# Redesigning a minibinder against a Brachybacterium DUF4232 domain-containing protein

Our target was a DUF4232 domain-containing protein from Brachybacterium, possibly a single domain of it.

Target sequence: MKELSFDETAPVADELVVEVVAVDSVTAGRDIPGEVRGPAVKVQIQVENVGDRPVDTSGASVNLTYGDDDRIPAPAVVDDTSAVLPFSLEPGDTAVATYTFSVPLDYAGNVRIMVDVLAEEPDVVFTGPRP

Starting minibinder: MRERKREIVRIALQHNQEILIEYEELYKKFKEENDDDDDDDYEKLEKKYKHLIEFFKLQIKADEYFLKQ

A model of the two together, with the target as the first chain:
């Protein structure tokens, strides 16, 4: 597990480069019946294939924990900008995924964004203040 | 370390599954209450339900793939 700040980039397996493009406080939820709107953190993750062959990213996952050392898993929520990483990434291509997580408005500590792009490689953890 | 990471993903999987079930039920009710309705508001709301349902289906697939490793 690599721990990085939001400003750092993470090479993975000499094939991919992962970075956080944005971490924003939002009020999440879709305007549909039954949906609960609430305070959230929206995370944009960029992944670039810097290698010379396609990379299988079908198992990629992004999760967020808060509460500092308590590492409380934040429930995922969705809005119109939410988008998962593609199943594969061609050489030279870049993809941006958008994930939104419910985080209490009064929590002011750090959040940890856990990014797993390749199953057999260590995950990347980006840590920084709750926006 | 490895056990904690897998536990976090397992919790996320359970949450994503529960949310998907709730939204599939809401989508079903939406369709039942609006059958034969073709106005613009219906199409916009149906699109939102489909996007939400698809997003969680993809998240569940990724979580399951990770946990099988």
């Amino acid at each position: 597990m690599k721990e990085l700040s939001f400003d750092e980039t993470a090479p993975v397996a000499d094939e991919l480069v992962v970075e956080v493009v944005a971490v924003d406080s939002v009020t999440a939820g879709r305007d549909i019946p039954g949906e609960v709107r609430g305070p959230a953190v929206k995370v944009q993750i960029q992944v670039e294939n810097v290698g010379d062959r396609p990379v299988d990213t079908s198992g990629a996952s992004v999760n967020l924990t808060y509460g500092d050392d308590d590492r409380i898993p934040a429930p995922a929520v969705v809005d119109d900008t939410s988008a998962v990483l593609p199943f594969s990434l061609e050489p030279g291509d870049t993809a941006v995924a958008t994930y939104t997580f419910s985080v209490p408005l009064d929590y002011a500590g750090n959040v940890r964004i856990m990014v797993d792009v390749l199953a057999e490689e260590p995950d990347v953890v980006f840590t920084g203040p709750r926006p | 370390m490895r056990e904690r990471k897998r536990e976090i993903v397992r919790i996320a999987l359970q949450h994503n599954q529960e949310i998907l079930i709730e939204y599939e039920e809401l989508y079903k009710k939406f369709k039942e209450e609006n059958d034969d309705d073709d106005d613009d508001d219906y199409e916009k709301l149906e699109k939102k339900y489909k996007h939400l349902i698809e997003f969680f289906k993809l998240q569940i697939k990724a979580d399951e793939y990770f946990l099988k490793q």

Every structure and binding effect here was inferred by computation, and none was observed in an experiment.

## I11H + L52V + F55L

We began with three mutations at once. Ile11, on the binder's first helix, rested on target Pro73. On the second helix, Leu52 touched target Arg30, and Phe55 lay across target Val78, Ser82, Ala83, Val84 and Tyr99.

Given these mutations, the model expected diminished binding, so we kept the starting design. The candidate could not be placed reliably on the target. Shrinking two hydrophobic side chains and making another polar probably cost too much packing, but we could not single out a culprit.

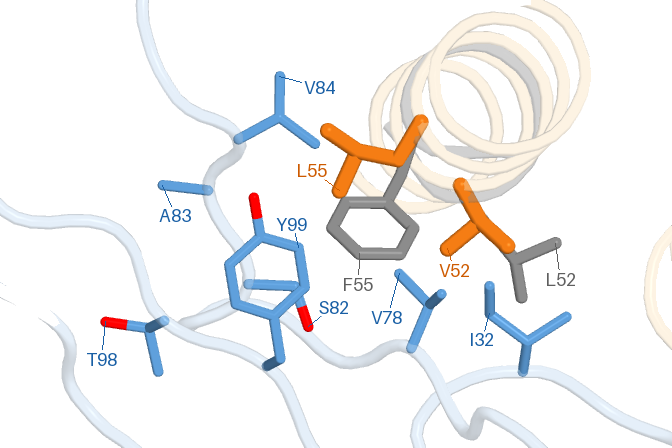
F55L and L52V near target Ile32, Val78, Val84 and Tyr99, with old side chains gray, new ones orange and target residues blue. Here and below, any dashes link polar atoms that lie close in one sampled model; the description keeps to bonds found in a majority of the models.

## L58R

Next came binder Leu58, on the second helix, which sat against target Val84 and Phe87.

The L58R candidate was predicted to be about as able to bind as the running best, and was set aside. Arginine kept that packing and added a hydrogen bond to the backbone of target Leu85. Elsewhere, binder Lys5 lost its salt bridge to target Asp116, which may have offset any gain.

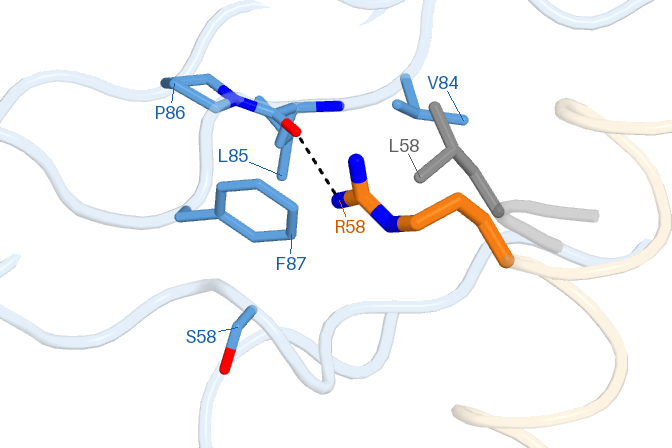
L58R beside target Val84, Leu85 and Phe87.

## E7R

What about reversing a charge? Binder Glu7, on the first helix, had no lasting contact with the target.

With E7R, predicted binding came out about equal to the running best, which stayed. The arginine only grazed target Asp70 and Arg71, so its charge probably mattered little.

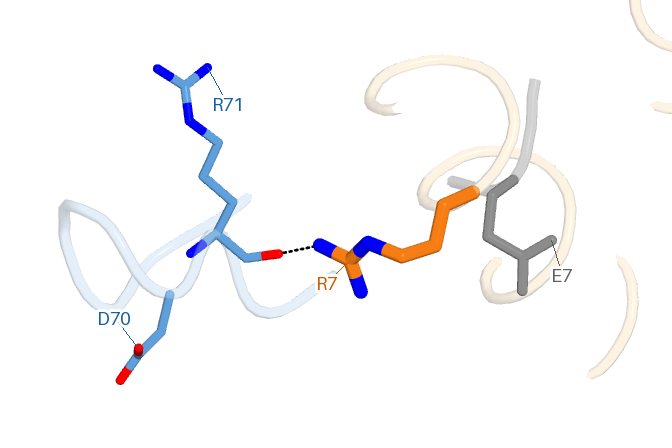
E7R near target Asp70 and Arg71.

## L58K + A62G

This candidate changed binder Leu58, against target Val84 and Phe87, and Ala62, a turn further on, which brushed target Ser58, Gly59 and Ala60.

Under L58K + A62G, the modelled interaction was essentially undisturbed, and neither mutation was kept. Lysine held the same packing, while glycine stayed at the margin. Like arginine, lysine has a long hydrocarbon stem that could plausibly stand in for leucine.

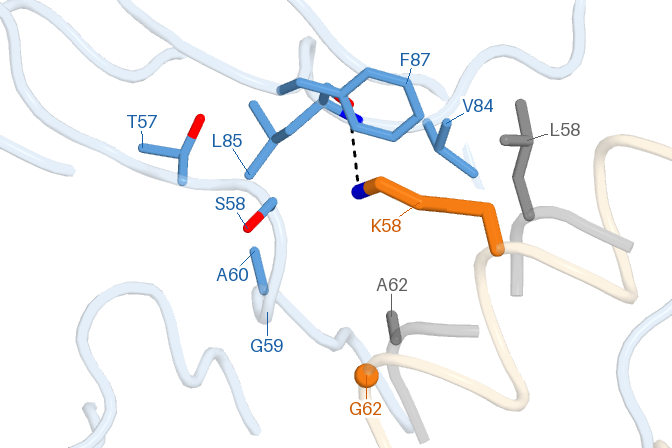
L58K and A62G near target Gly59, Ala60, Val84 and Phe87.

## Y49F

Binder Tyr49, on the second helix, leaned on Ile32 in a target loop. Y49F removed only its hydroxyl.

The verdict on this candidate: no predicted gain or loss, so we retained tyrosine. Phenylalanine met Ile32 too, suggesting that the ring made this contact and the hydroxyl was dispensable.

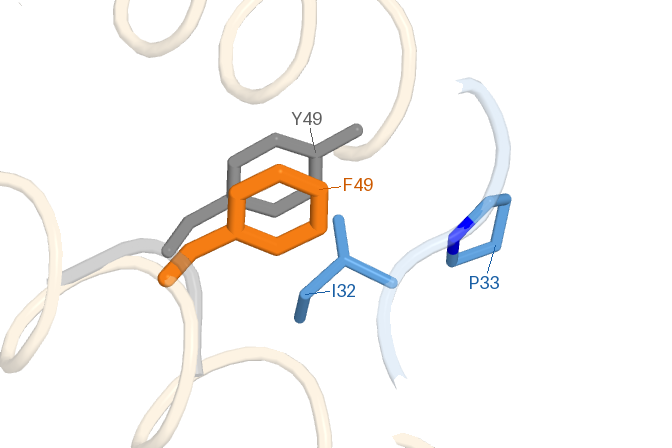
Y49F beside target Ile32 and Pro33.

## Y49F + Y65M

We then saw the same mutation at binder Tyr49, against target Ile32, paired with one at Tyr65, which covered target Gly59 near the end of the second helix.

Given this pair, the model expected much the same binding, and the running best stood. Phe49 still touched Ile32, and Met65 still covered Gly59. Glycine leaves its backbone exposed, and apparently either a ring or a flexible chain could lie there.

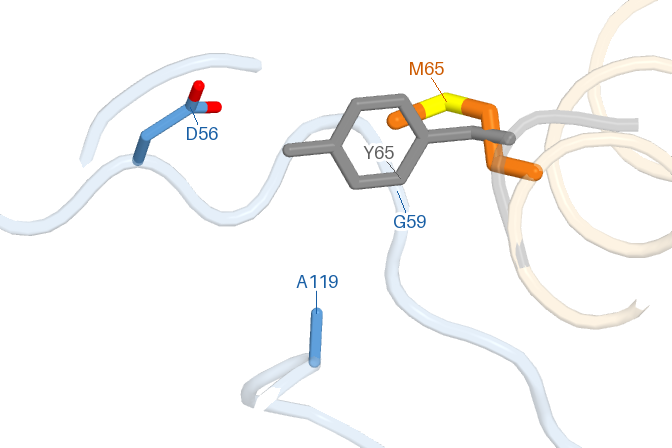
Y65M near target Asp56, Gly59 and Ala119.

## K48Y + D63L

Here, two charges left the second helix. Binder Lys48 packed against target Arg30 and Ile32 and hydrogen-bonded to Arg30 through its own backbone. Binder Asp63 just reached target Ser61.

The candidate was predicted to bind about as well as the running best, and went no further. Tyr48 extended the packing to target Asp79 but lost the hydrogen bond, perhaps an even trade. Leu63 merely skimmed target Ser61 and Asn63.

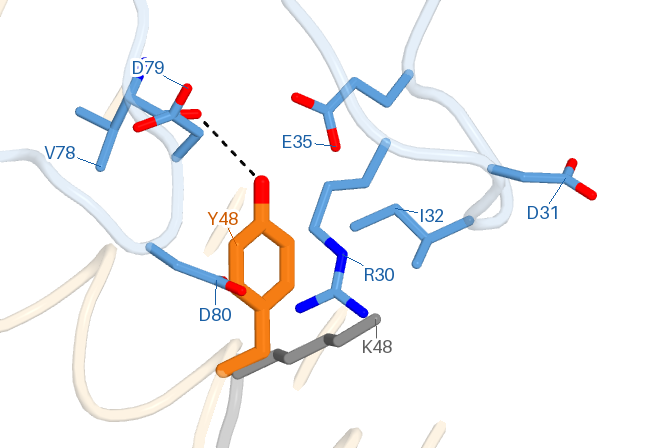
K48Y among target Arg30, Ile32 and Asp79.

## L26R + K61Y

Now consider two peripheral positions. Binder Leu26, on the first helix, grazed target Pro33, and Lys61, on the second, had no consistent partner.

With L26R + K61Y, predicted binding came out stronger, and this became the running best. Arg26 formed a salt bridge with target Glu35, while Tyr61 lightly touched target Ser58 and Gly59. Binder Lys48 also traded its packing on target Arg30 and Ile32 for a salt bridge with Asp31. Matching this loop's acidic residues was a plausible explanation, although neither mutation was tested alone.

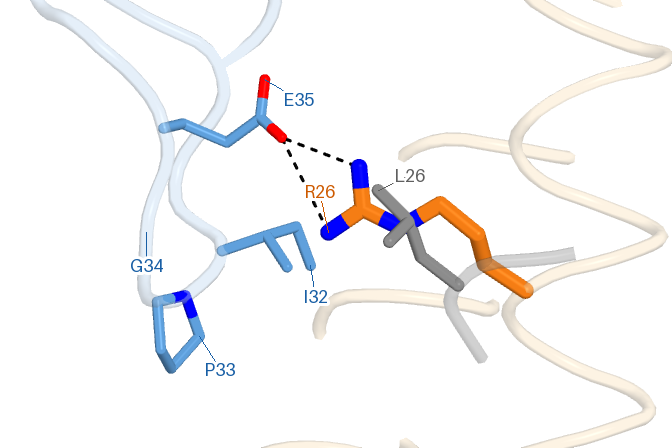
L26R beside target Pro33 and Glu35.

## F66Q

Near the end of the second helix, binder Phe66 made only glancing contact with target Asp116.

Due to F66Q, the modelled interaction was reinforced, and we carried it forward. Glutamine packed against Asp116 and hydrogen-bonded to the backbone of target Gly59. This single mutation could take the credit. An amide likely suited these polar surroundings better than a ring unable to make that bond.

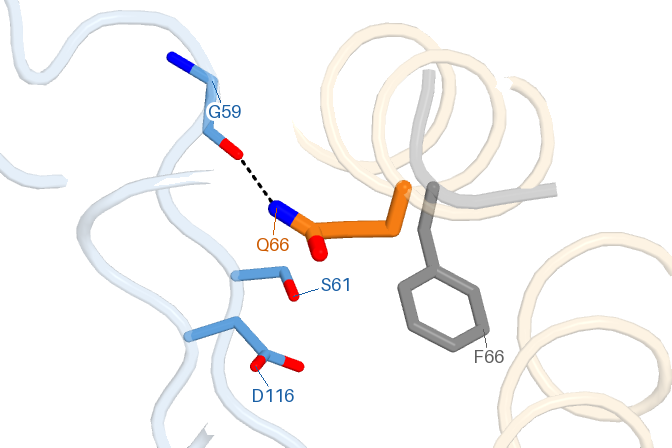
F66Q among target Gly59, Ser61 and Asp116.

## R4E + H15F + L58R

On the first helix, binder Arg4 lay against target Arg71, a like charge, and hydrogen-bonded to the backbone of Asp70 and Arg71. Binder His15 rested on target Pro75. On the second helix, Leu58 still touched target Val84 and Phe87.

The verdict: a keeper, predicted to bind better, and our new running best. Glu4 made a salt bridge with Arg71, and Phe15 spread over target Pro73, Ala74 and Pro75. Arg58 kept its packing and hydrogen-bonded to the target backbone at Thr57, Ser58, Ala60 and Leu85.

Opposite charges attract, and aromatic rings sit well on prolines. Since L58R alone had been neutral earlier, the other mutations may have mattered more, but this candidate could not separate them.

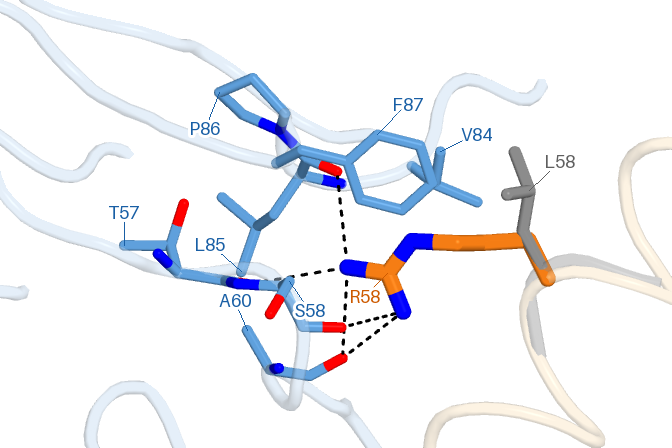
L58R among target Thr57, Ser58, Ala60, Val84, Leu85 and Phe87.

## F55Y

This mutation added a hydroxyl to binder Phe55, which was nestled against target Val78, Ser82, Val84 and Tyr99.

Given F55Y, the model expected diminished binding, so phenylalanine stayed. Tyrosine kept the other contacts but lost Tyr99. The hydroxyl may have been awkward to accommodate on this largely nonpolar patch.

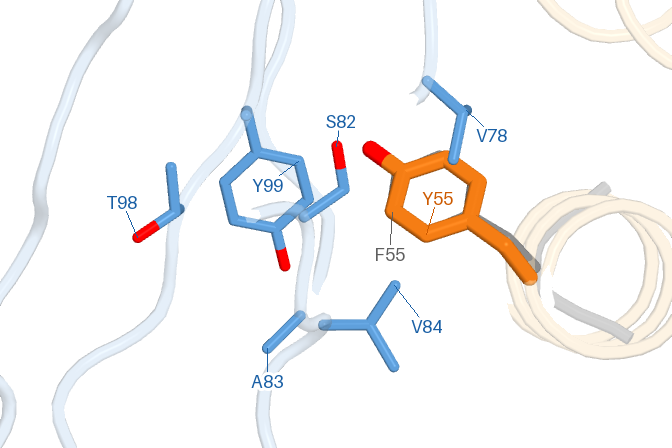
F55Y near target Val78, Ser82, Val84 and Tyr99.

## V9L + Q69N

These mutations fell toward opposite ends of the binder. Val9, on the first helix, brushed target Asn63, and the terminal Gln69 brushed target Ala119.

The candidate was predicted to be better able to bind, and it became the running best. Leu9 reached Met114 on a target strand, and Asn69 settled against Ala119. Binder Asp63 also gained a hydrogen bond to target Ser61. Leucine's extra reach probably helped cover the hydrophobic methionine, though the gain belonged to the pair.

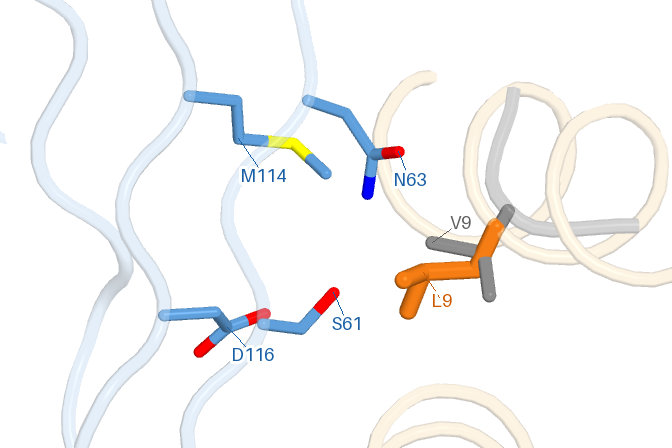
V9L near target Asn63 and Met114.

## L45I + F55Y

On the second helix, binder Leu45 touched target Ile32 and Pro33, while Phe55 spanned target Val78, Ser82, Ala83, Val84 and Tyr99.

With L45I + F55Y, predicted binding came out about equal to the running best, and we adopted neither. Ile45 kept only Pro33, and Tyr55 lost Ala83 and Tyr99. These contacts did not explain why tyrosine was tolerated this time, so its penalty may depend on context.

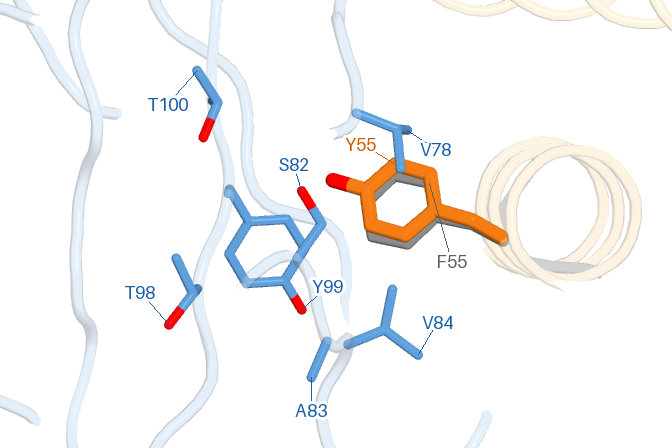
F55Y near target Val78, Ala83, Val84 and Tyr99.

## L45I + A62G

Binder Leu45, against target Ile32 and Pro33, now changed along with Ala62, which by this point packed against target Gly59 and Ser61.

Under this pair, the modelled interaction was largely undisturbed, and the running best remained. Ile45 again let go of Ile32, and Gly62 only skimmed the target. Those small contacts seemed to carry little weight.

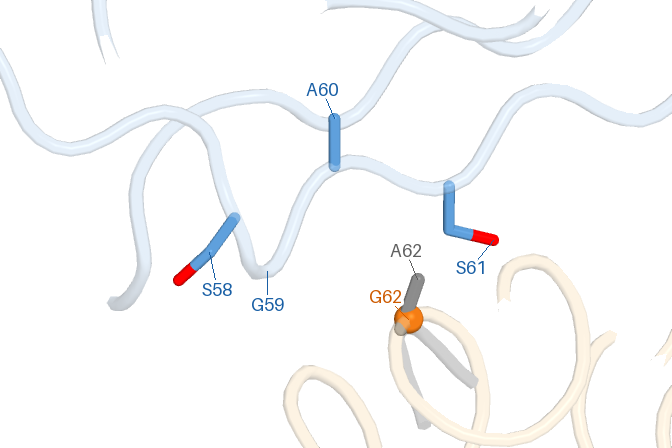
A62G beside target Gly59, Ala60 and Ser61.

## I11Q + N16V

Back on the first helix, binder Ile11 rested on target Pro73, and Asn16 grazed target Ala76.

The verdict: one to drop, predicted to bind far worse. No reliable bound arrangement emerged, so we had no new contacts to inspect. Both candidates with a polar residue at position 11 had ended this way, suggesting that Pro73 needed a hydrophobic partner. Each carried other mutations, however, and valine, a modest helix former, could also have contributed here.

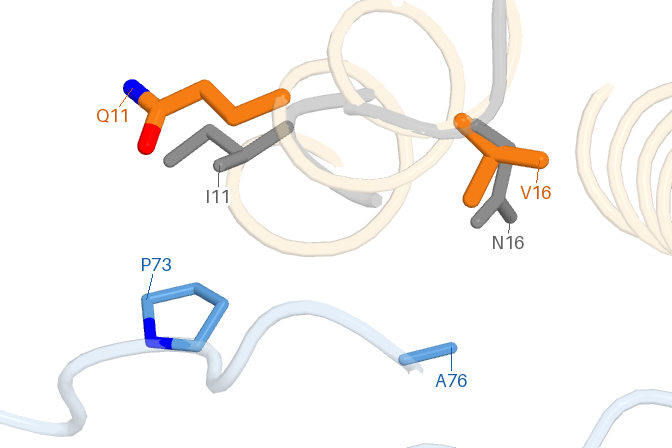
I11Q and N16V near target Pro73 and Ala76, with the candidate laid onto the earlier design's pose.

## K5R + F55Y

Binder Lys5, on the first helix, lay against target Met114, Asp116 and Asp123, with a salt bridge to Asp116. Binder Phe55 occupied its patch from target Val78 to Val84, alongside Tyr99.

Given K5R + F55Y, the model expected diminished binding, and we kept neither. Arg5 preserved the salt bridge but stopped packing on Asp116, and binder Arg2 lost its bridge to Asp123. Tyr55 lost Ala83 yet retained Tyr99, so losing Tyr99 could not be the whole story at position 55. Either mutation might have contributed.

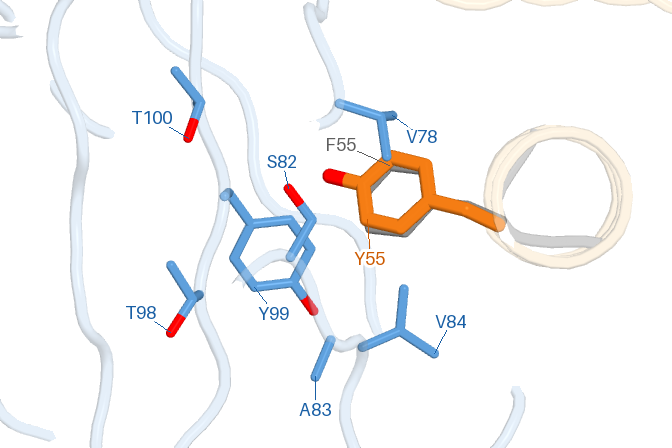
F55Y among target Val78, Ser82, Ala83, Val84 and Tyr99.

## F55L

Here, leucine alone replaced binder Phe55, the ring touching target Val78, Ser82, Ala83, Val84 and Tyr99.

The F55L candidate was predicted to be less able to bind, and was discarded. Leucine missed Ala83 and Tyr99, and nearby binder His51 lost its contacts with target Asp80 and Ser82. Being hydrophobic was apparently not enough: the patch seemed to need the ring's breadth too.

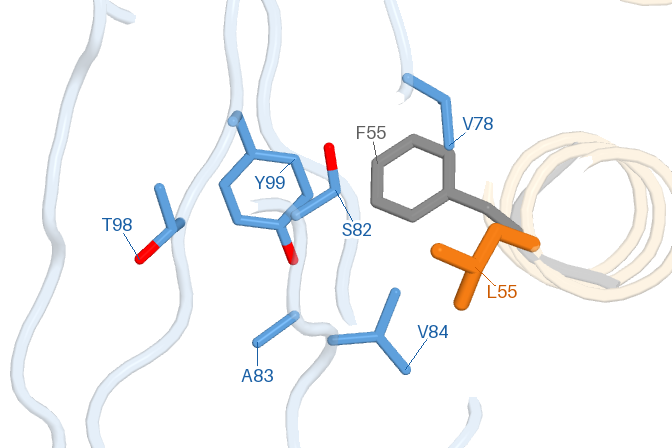
F55L near target Val78, Ala83, Val84 and Tyr99.

## R4E + V9L + H15F + L26R + L58R + K61Y + F66Q + Q69N

The best design overall was the V9L + Q69N candidate, which had accumulated all these mutations. It was predicted to bind far better than the start, with a confidently modelled interface.

Final sequence: MREEKREILRIALQFNQEILIEYEERYKKFKEENDDDDDDDYEKLEKKYKHLIEFFKRQIYADEYQLKN

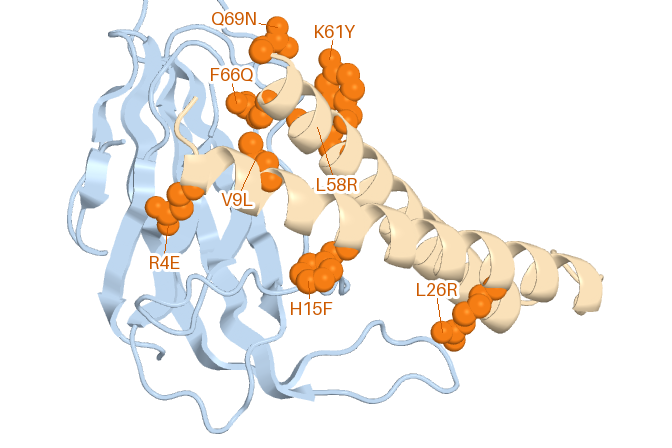
The final complex, with the target pale blue, the binder pale orange and side chains that differ from the start as orange spheres.

So what did this target want? The predictions favored a hydrophobic center. Binder Phe55 covered target Val78, Val84 and Tyr99, helped by Phe56 on Ala76 and Val78. Binder Ile11 and Phe15 covered the target's Pro73 to Pro75 stretch, while Ile8 and Leu9 covered its Met114.

Around that center, they favored complementary charges, although those introduced here came in combinations. Binder Glu4 faced target Arg71, and binder Arg2, Lys5, Arg26 and Lys48 faced target Asp123, Asp116, Glu35 and Asp31, respectively. Exposed target backbone suited long polar side chains, most clearly binder Gln66 at Gly59, and possibly Arg58 at Leu85. Binder positions 7, 45, 49, 62 and 65 tolerated the replacements tried.

Finally, the predictions argued against shrinking Phe55, usually against giving it a hydroxyl, and, more tentatively, against making position 11 polar.